# Reshaping a minibinder against a DUF417 family protein

An arginine near one end of a largely hydrophobic helical surface marked the site on this target, a DUF417 family protein. Its long side chain offered both a positive charge and a surface to pack against.

Target sequence: MGTGHSYADGLASVGFSVLRCALATNILWIGALKFKPYEVENDEPLVTSSPLFSRLRARLGAEKLNRLIGVTEIALGSLIVAKPFAPRASAIGSVGATGMFVTTLSFLATTPEARQEGQGILSLSQLGQFLLKDTVLLGAALLTAAESLRAATLLTGPRAR

Starting minibinder, 63 residues: QSIISKVIRFVIKLLDYMIEIVKDDADDDDDDDDDDDDLKFAIEILIALKESFLEVLNEVENQ

Predicted structure:
Amino acid sequence: MGTGHSYADGLASVGFSVLRCALATNILWIGALKFKPYEVENDEPLVTSSPLFSRLRARLGAEKLNRLIGVTEIALGSLIVAKPFAPRASAIGSVGATGMFVTTLSFLATTPEARQEGQGILSLSQLGQFLLKDTVLLGAALLTAAESLRAATLLTGPRAR
Amino acid sequence: QSIISKVIRFVIKLLDYMIEIVKDDADDDDDDDDDDDDLKFAIEILIALKESFLEVLNEVENQ
């Protein structure tokens, strides 16, 4: 019993692989940037506008909070790429990334700094441009989560190995 | 195993480092603030991630 169209299945398989690698690269790269002072400054409008992150910032300071976020992102990105040998862990990575992007989209959508100062409402600042891209990353996180969960189910199907 | 295991262990060290830092801030000055719940939440997330990486390490070294 083969699948129907092997070319379409192959293209979908390549597409999911590219999407997973791109998602992980984005999260890993952004996570590493959290250790640099300029990124700490770039994050301040979001951190101070968030009820949770502002409380954490008050206790940890901006640098430690960004390290916390950065380590979390590095961990999630690493889990996302672990699907070939750890599909359950990679599912955790993609589900965590989904939660992360839902949270950041929620804050970025309400942050006034997402619009470029002195321009019309449709002109996005650099921060607003990241918000727009996060909608694609959310989709990638959801799709890779589903892929990893399915792969984990196959490993733990009728007989766990 | 050697390279992948080293990367996994490095991430575990990063998680332990952050857990220690957040625990120190939770224990240091205040023992009854509402902010302790936020720090405990962050610690719980870090521990869950660490547990995921420990599972990955076991699978890599036993597969």

All structures and outcomes described here were computed, and none was measured experimentally.

The binder's two helices laid nonpolar side chains along the target from Leu68 to Phe85, while its aspartates met target Arg55, Arg59 and Lys64. Each step made substitutions in the working design, the best binder so far, and was judged against it.

## 1. Met18→Phe/Asp33→Glu

Met18, in the binder's first helix, lay against target Arg67, Leu68 and Val71, while Asp33 in the loop grazed target Arg59. The predicted consequence for complex formation was a loss. No reliable pose emerged, and the pair was dropped. A rigid ring may have fitted less well than flexible methionine, but neither substitution was tested alone.

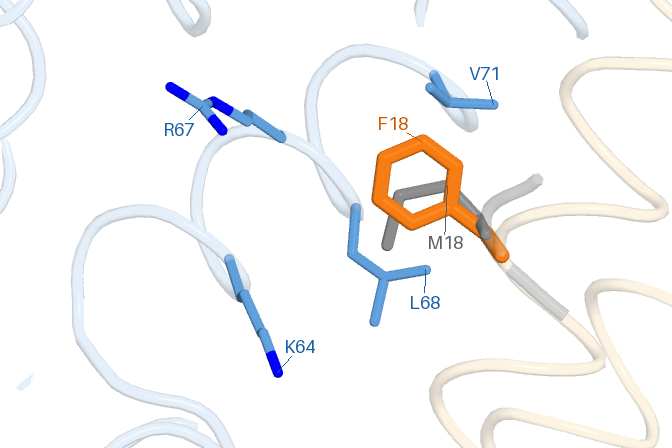
Met18→Phe near target Lys64, Arg67, Leu68 and Val71, with the old side chain gray, the new one orange and target residues blue. The close-ups each come from a single predicted structure, whose polar contacts are dashed; the text goes by what most predictions agree on, which may be fewer bonds.

## 2. Ala48→Ile

Ala48, in the second helix, had no steady contact with the target. The variant's predicted affinity rose far above that of the working design, and Ile48 was kept. It only brushed target Ile92. The larger side chain may have extended the hydrophobic face, though so light a contact did not explain the size of the gain.

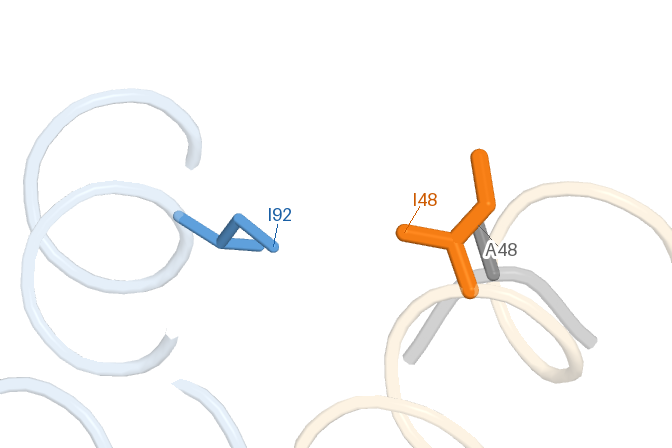
Ala48→Ile beside target Ile92.

## 3. Leu15→Tyr

Leu15, in the first helix, rested on target Val71 and Ala75. The modelled effect on affinity was strongly detrimental, so leucine stayed. The variant could not be placed with confidence, suggesting that this nonpolar patch had little room for a large ring with a polar hydroxyl.

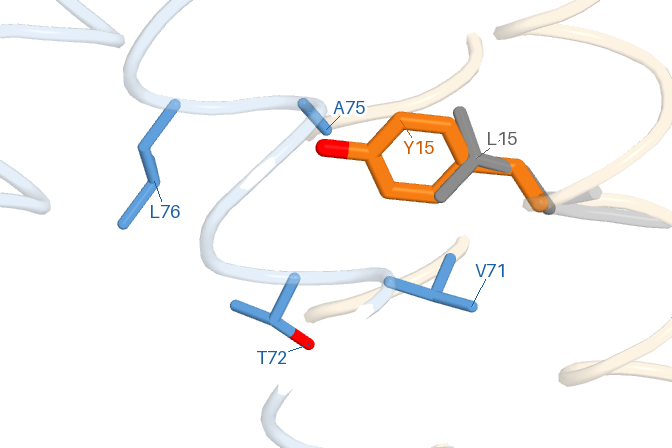
Leu15→Tyr laid onto the earlier pose, with target Val71, Thr72, Ala75 and Leu76.

## 4. Ile21→Tyr

Farther along the first helix, Ile21 leaned on target Lys64. A large loss in complex formation was predicted, and isoleucine was retained. Tyrosine still touched Lys64, but binder Asp38 lost its contact with target Leu56. The ring may have disturbed how the neighboring helix sat.

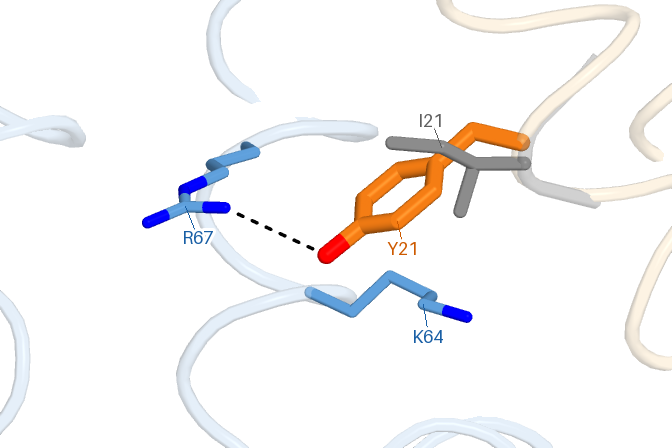
Ile21→Tyr with target Lys64 and Arg67.

## 5. Asp36→Asn/Val60→Ala

At opposite ends of the second helix, Asp36 formed a salt bridge with target Arg59 and Val60 touched target Phe85. Computed affinity sank far below that of the working design, which stood unchanged.

Asn36 made a hydrogen bond in place of the salt bridge, and Ala60 had no lasting contact. Binder Asp29 picked up a bridge to Arg59 and binder Val56 met Phe85, evidently without compensating. The lost charge, the lost bulk or both could have been responsible.

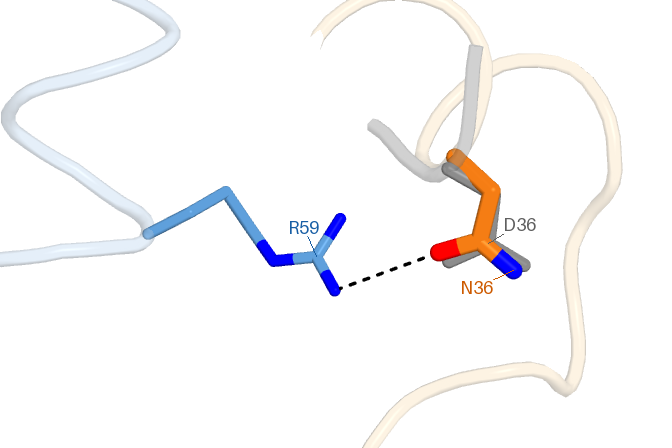
Asp36→Asn beside target Arg59.

## 6. Ile21→Ala/Asp38→Trp/Phe53→Ile

Binder Ile21 touched target Lys64. In the second helix, Asp38 bridged to target Arg55 and lay against Leu52 and Leu56, while Phe53 covered target Ala75, Ser78 and Leu79. The expected effect on affinity was severely detrimental, and all three substitutions were discarded.

Ala21 scarcely reached Lys64, Trp38 kept its neighbors without the salt bridge, and Ile53 held only Leu79, although binder Leu49 gained target Leu76. With several contacts reduced together, no single cause could be assigned.

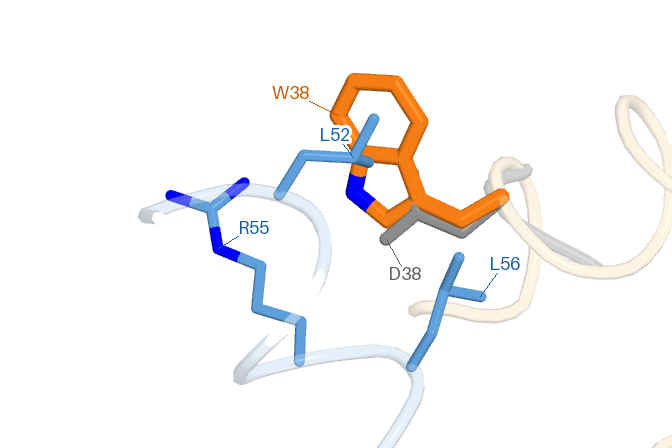
Asp38→Trp with target Leu52, Arg55 and Leu56.

## 7. Asp28→Glu/Asp38→Trp

Asp28, at the end of the first helix, skimmed target Arg59, and binder Asp38 paired with target Arg55. The prediction for complex formation was a heavy loss, so neither change was kept. No dependable pose was found. Removing the charge opposite Arg55 was a plausible cause, though Glu28 could have contributed.

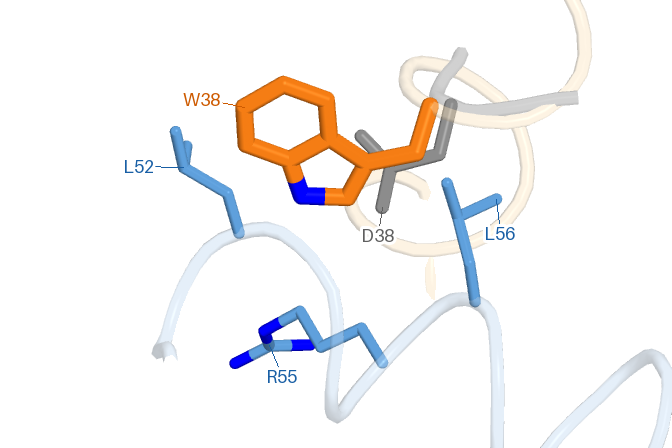
Asp38→Trp beside target Leu52, Arg55 and Leu56.

## 8. Leu14→Tyr/Ala26→Leu/Gln63→Asp

In the first helix, Leu14 sat on target Val71 and Ala26 lightly touched target Arg59; the binder's terminal Gln63 had no steady partner. Predicted affinity fell far below that of the working design, and the set was rejected. The binding pose became uncertain. Tyrosine may have crowded the contact with Val71, but its effect was not isolated.

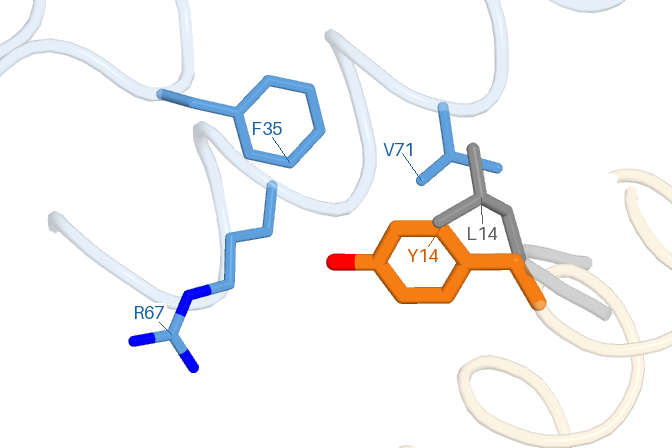
Leu14→Tyr with target Phe35, Arg67 and Val71.

## 9. Asp25→Glu

Asp25, in the first helix, made a backbone hydrogen bond with target Arg59, touched Leu60 and formed a salt bridge with Lys64. The computed effect on affinity was beneficial, and Glu25 joined the working design. It kept the Leu60 contact and the salt bridge, though the hydrogen bond was absent from this model. An extra methylene perhaps let the same charge sit more comfortably.

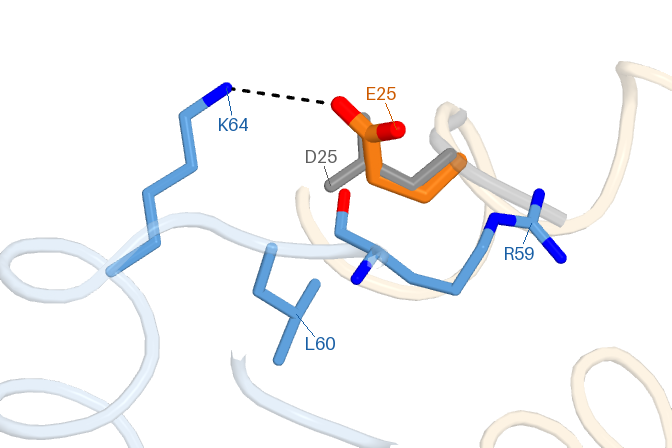
Asp25→Glu with target Arg59, Leu60 and Lys64.

## 10. Ser52→Ala/Phe53→Ser

In the second helix, Ser52 touched target Leu79 and Ala89, and Phe53 spanned target Ala75, Ser78 and Leu79. The predicted consequence for complex formation was a gain, and both substitutions were carried forward.

Ala52 added target Ile92 to its contacts, Ser53 only grazed Leu79, and binder Leu14 regained target Ile74. Alanine favors helices and suits nonpolar surroundings, while removing the ring may have let the binder settle differently. Either could have supplied the benefit.

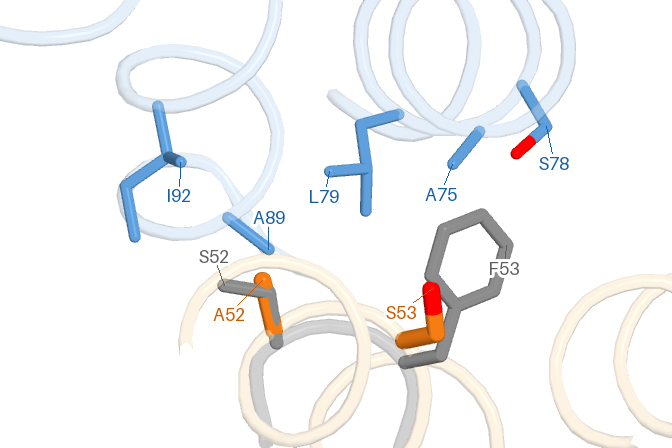
Ser52→Ala/Phe53→Ser with target Ala75, Ser78, Leu79, Ala89 and Ile92.

## 11. Glu51→Ala

Glu51, in the second helix, had no persistent target contact. The variant's predicted affinity stayed about level with that of the working design, which kept glutamate. Alanine found no partner either, consistent with a position outside the interface.

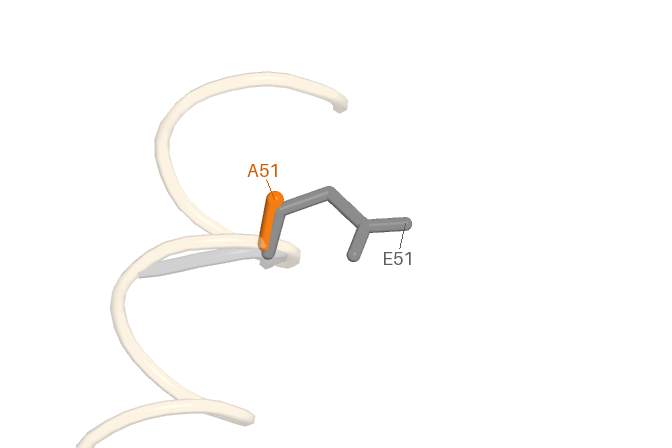
Glu51→Ala, with no target residue near enough to draw.

## 12. Leu14→Phe/Asp29→Trp/Asp38→Glu

Binder Leu14 lay on target Val71 and Ile74, while loop Asp29 and second-helix Asp38 formed salt bridges with target Arg59 and Arg55, respectively. The modelled effect on affinity was sharply detrimental, and the variant was set aside. It had no trustworthy pose. Added aromatic bulk, a lost charge or the longer acid at position 38 might each have interfered.

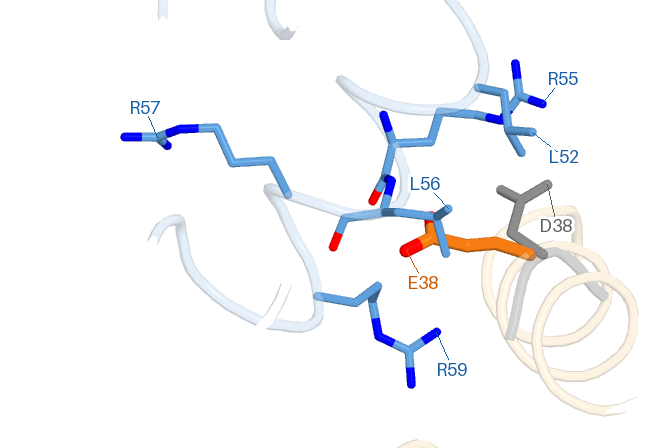
Asp38→Glu laid onto the earlier pose, with target Leu52, Arg55, Leu56, Arg57 and Arg59.

## 13. Gln1→Glu/Leu14→Met/Asp38→Ala

The binder's terminal Gln1 had no steady contact, its Leu14 touched target Val71 and Ile74, and its Asp38 engaged target Arg55 and Leu56. A loss in complex formation was predicted, leaving the working design as it was.

Glu1 remained unengaged and Met14 kept both of leucine's partners. Ala38 held only Leu56, and binder Asp35 lost a backbone hydrogen bond with target Arg59. The missing bridge to Arg55 was a likely contributor, though untested alone.

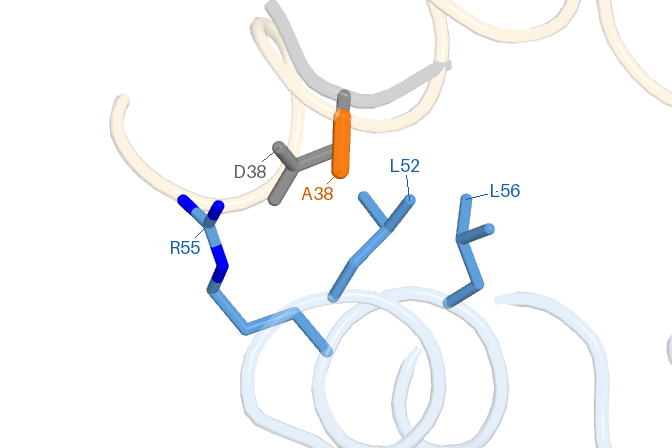
Asp38→Ala with target Leu52, Arg55 and Leu56.

## 14. Val7→Tyr/Tyr17→Asp/Val60→Trp

In the first helix, Val7 lacked a steady partner and Tyr17 hydrogen-bonded to target Arg67; in the second, Val60 touched target Phe85. Expected affinity rose above that of the working design, and all three substitutions were adopted.

Tyr7 lay against target Ser78 and hydrogen-bonded to it, Asp17 made no stable contact, and Trp60 rested on Phe85. Binder Val56 and Glu59 gained target Phe85 and Ala86, respectively, while binder Ile4 left Phe85 and Asp35 lost its backbone hydrogen bond with target Arg59. The new aromatic contacts may together have outweighed these losses.

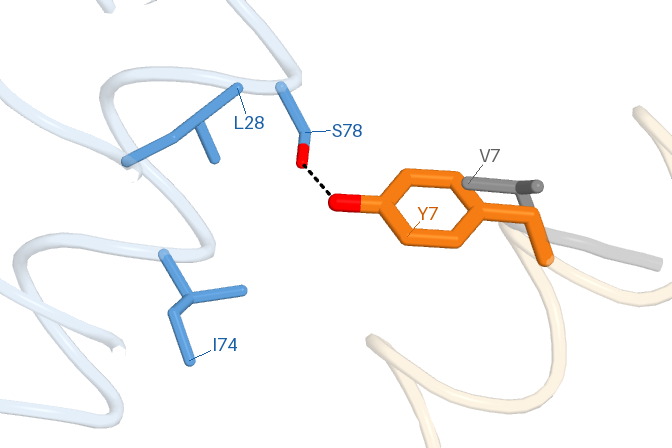
Val7→Tyr with target Leu28, Ile74 and Ser78.

## 15. Ala52→Asn

Binder Ala52 nestled among target Leu79, Ala89 and Ile92. The predicted effect on affinity was highly detrimental, so alanine remained. No convincing pose was obtained. The larger, polar amide probably lacked both space and hydrogen-bond partners among these nonpolar side chains.

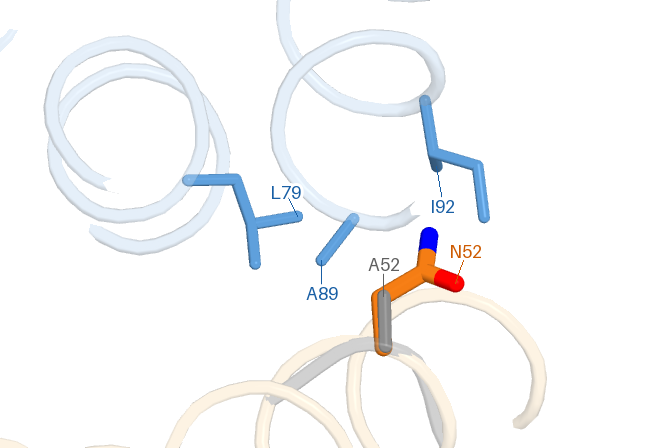
Ala52→Asn laid onto the earlier pose, with target Leu79, Ala89 and Ile92.

## 16. Leu49→Glu

Leu49, midway along the second helix, contacted target Thr72, Ala75 and Leu76. The computed consequence for complex formation was a large loss, and leucine was kept. Glu49 made no steady contact, the binder shifted, and its Glu25 and Asp38 lost their packing against target Arg59 and Leu56, respectively. The cost of burying a charge probably disfavored the earlier pose.

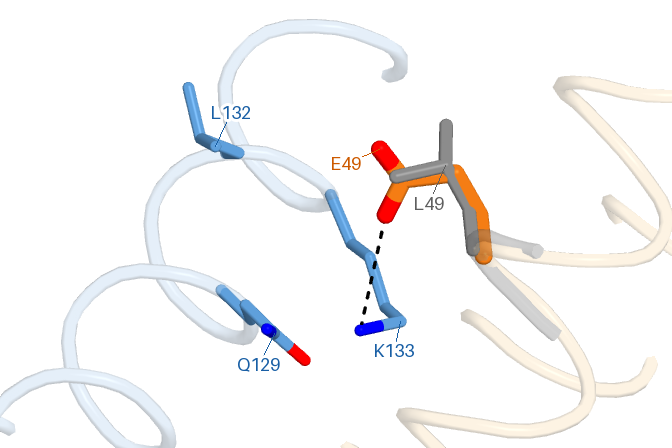
Leu49→Glu with the old binder laid onto the new pose, near target Gln129, Leu132 and Lys133.

## What the target wants from a binder

The best design came from step 14 and carried Val7→Tyr/Tyr17→Asp/Asp25→Glu/Ala48→Ile/Ser52→Ala/Phe53→Ser/Val60→Trp. It was predicted to bind far better than the start, with a confidently modelled interface.

Final sequence: QSIISKYIRFVIKLLDDMIEIVKDEADDDDDDDDDDDDLKFAIEILIILKEASLEVLNEWENQ

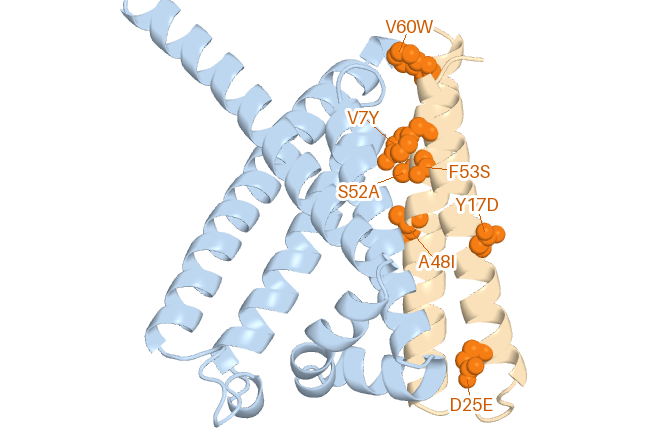
The final complex, with the target pale blue, the binder pale orange and side chains that differ from the start as orange spheres.

The predictions favored a nonpolar center built from binder Val11, Leu14, Leu15, Met18, Leu46 and Leu49, with isoleucine at 48 and a small alanine at 52 near target Ile92. They also favored acids facing the target's arginines: Asp29 and Asp36 at Arg59, Asp38 at Arg55, and Glu55 at Arg88. Glutamate was preferred to aspartate at binder position 25, although the final model placed it against target Arg59 and Leu60 without the Lys64 salt bridge. Binder Tyr7 at target Ser78 and Trp60 at target Phe85 were favored as part of a combined change.

The predictions argued against tyrosine at binder positions 15 and 21, glutamate at 49 and asparagine at 52. Aromatics at 14 or 18, and replacements of Asp29, Asp36 or Asp38, also fared poorly, but were tried only alongside other substitutions, so those cautions were less certain.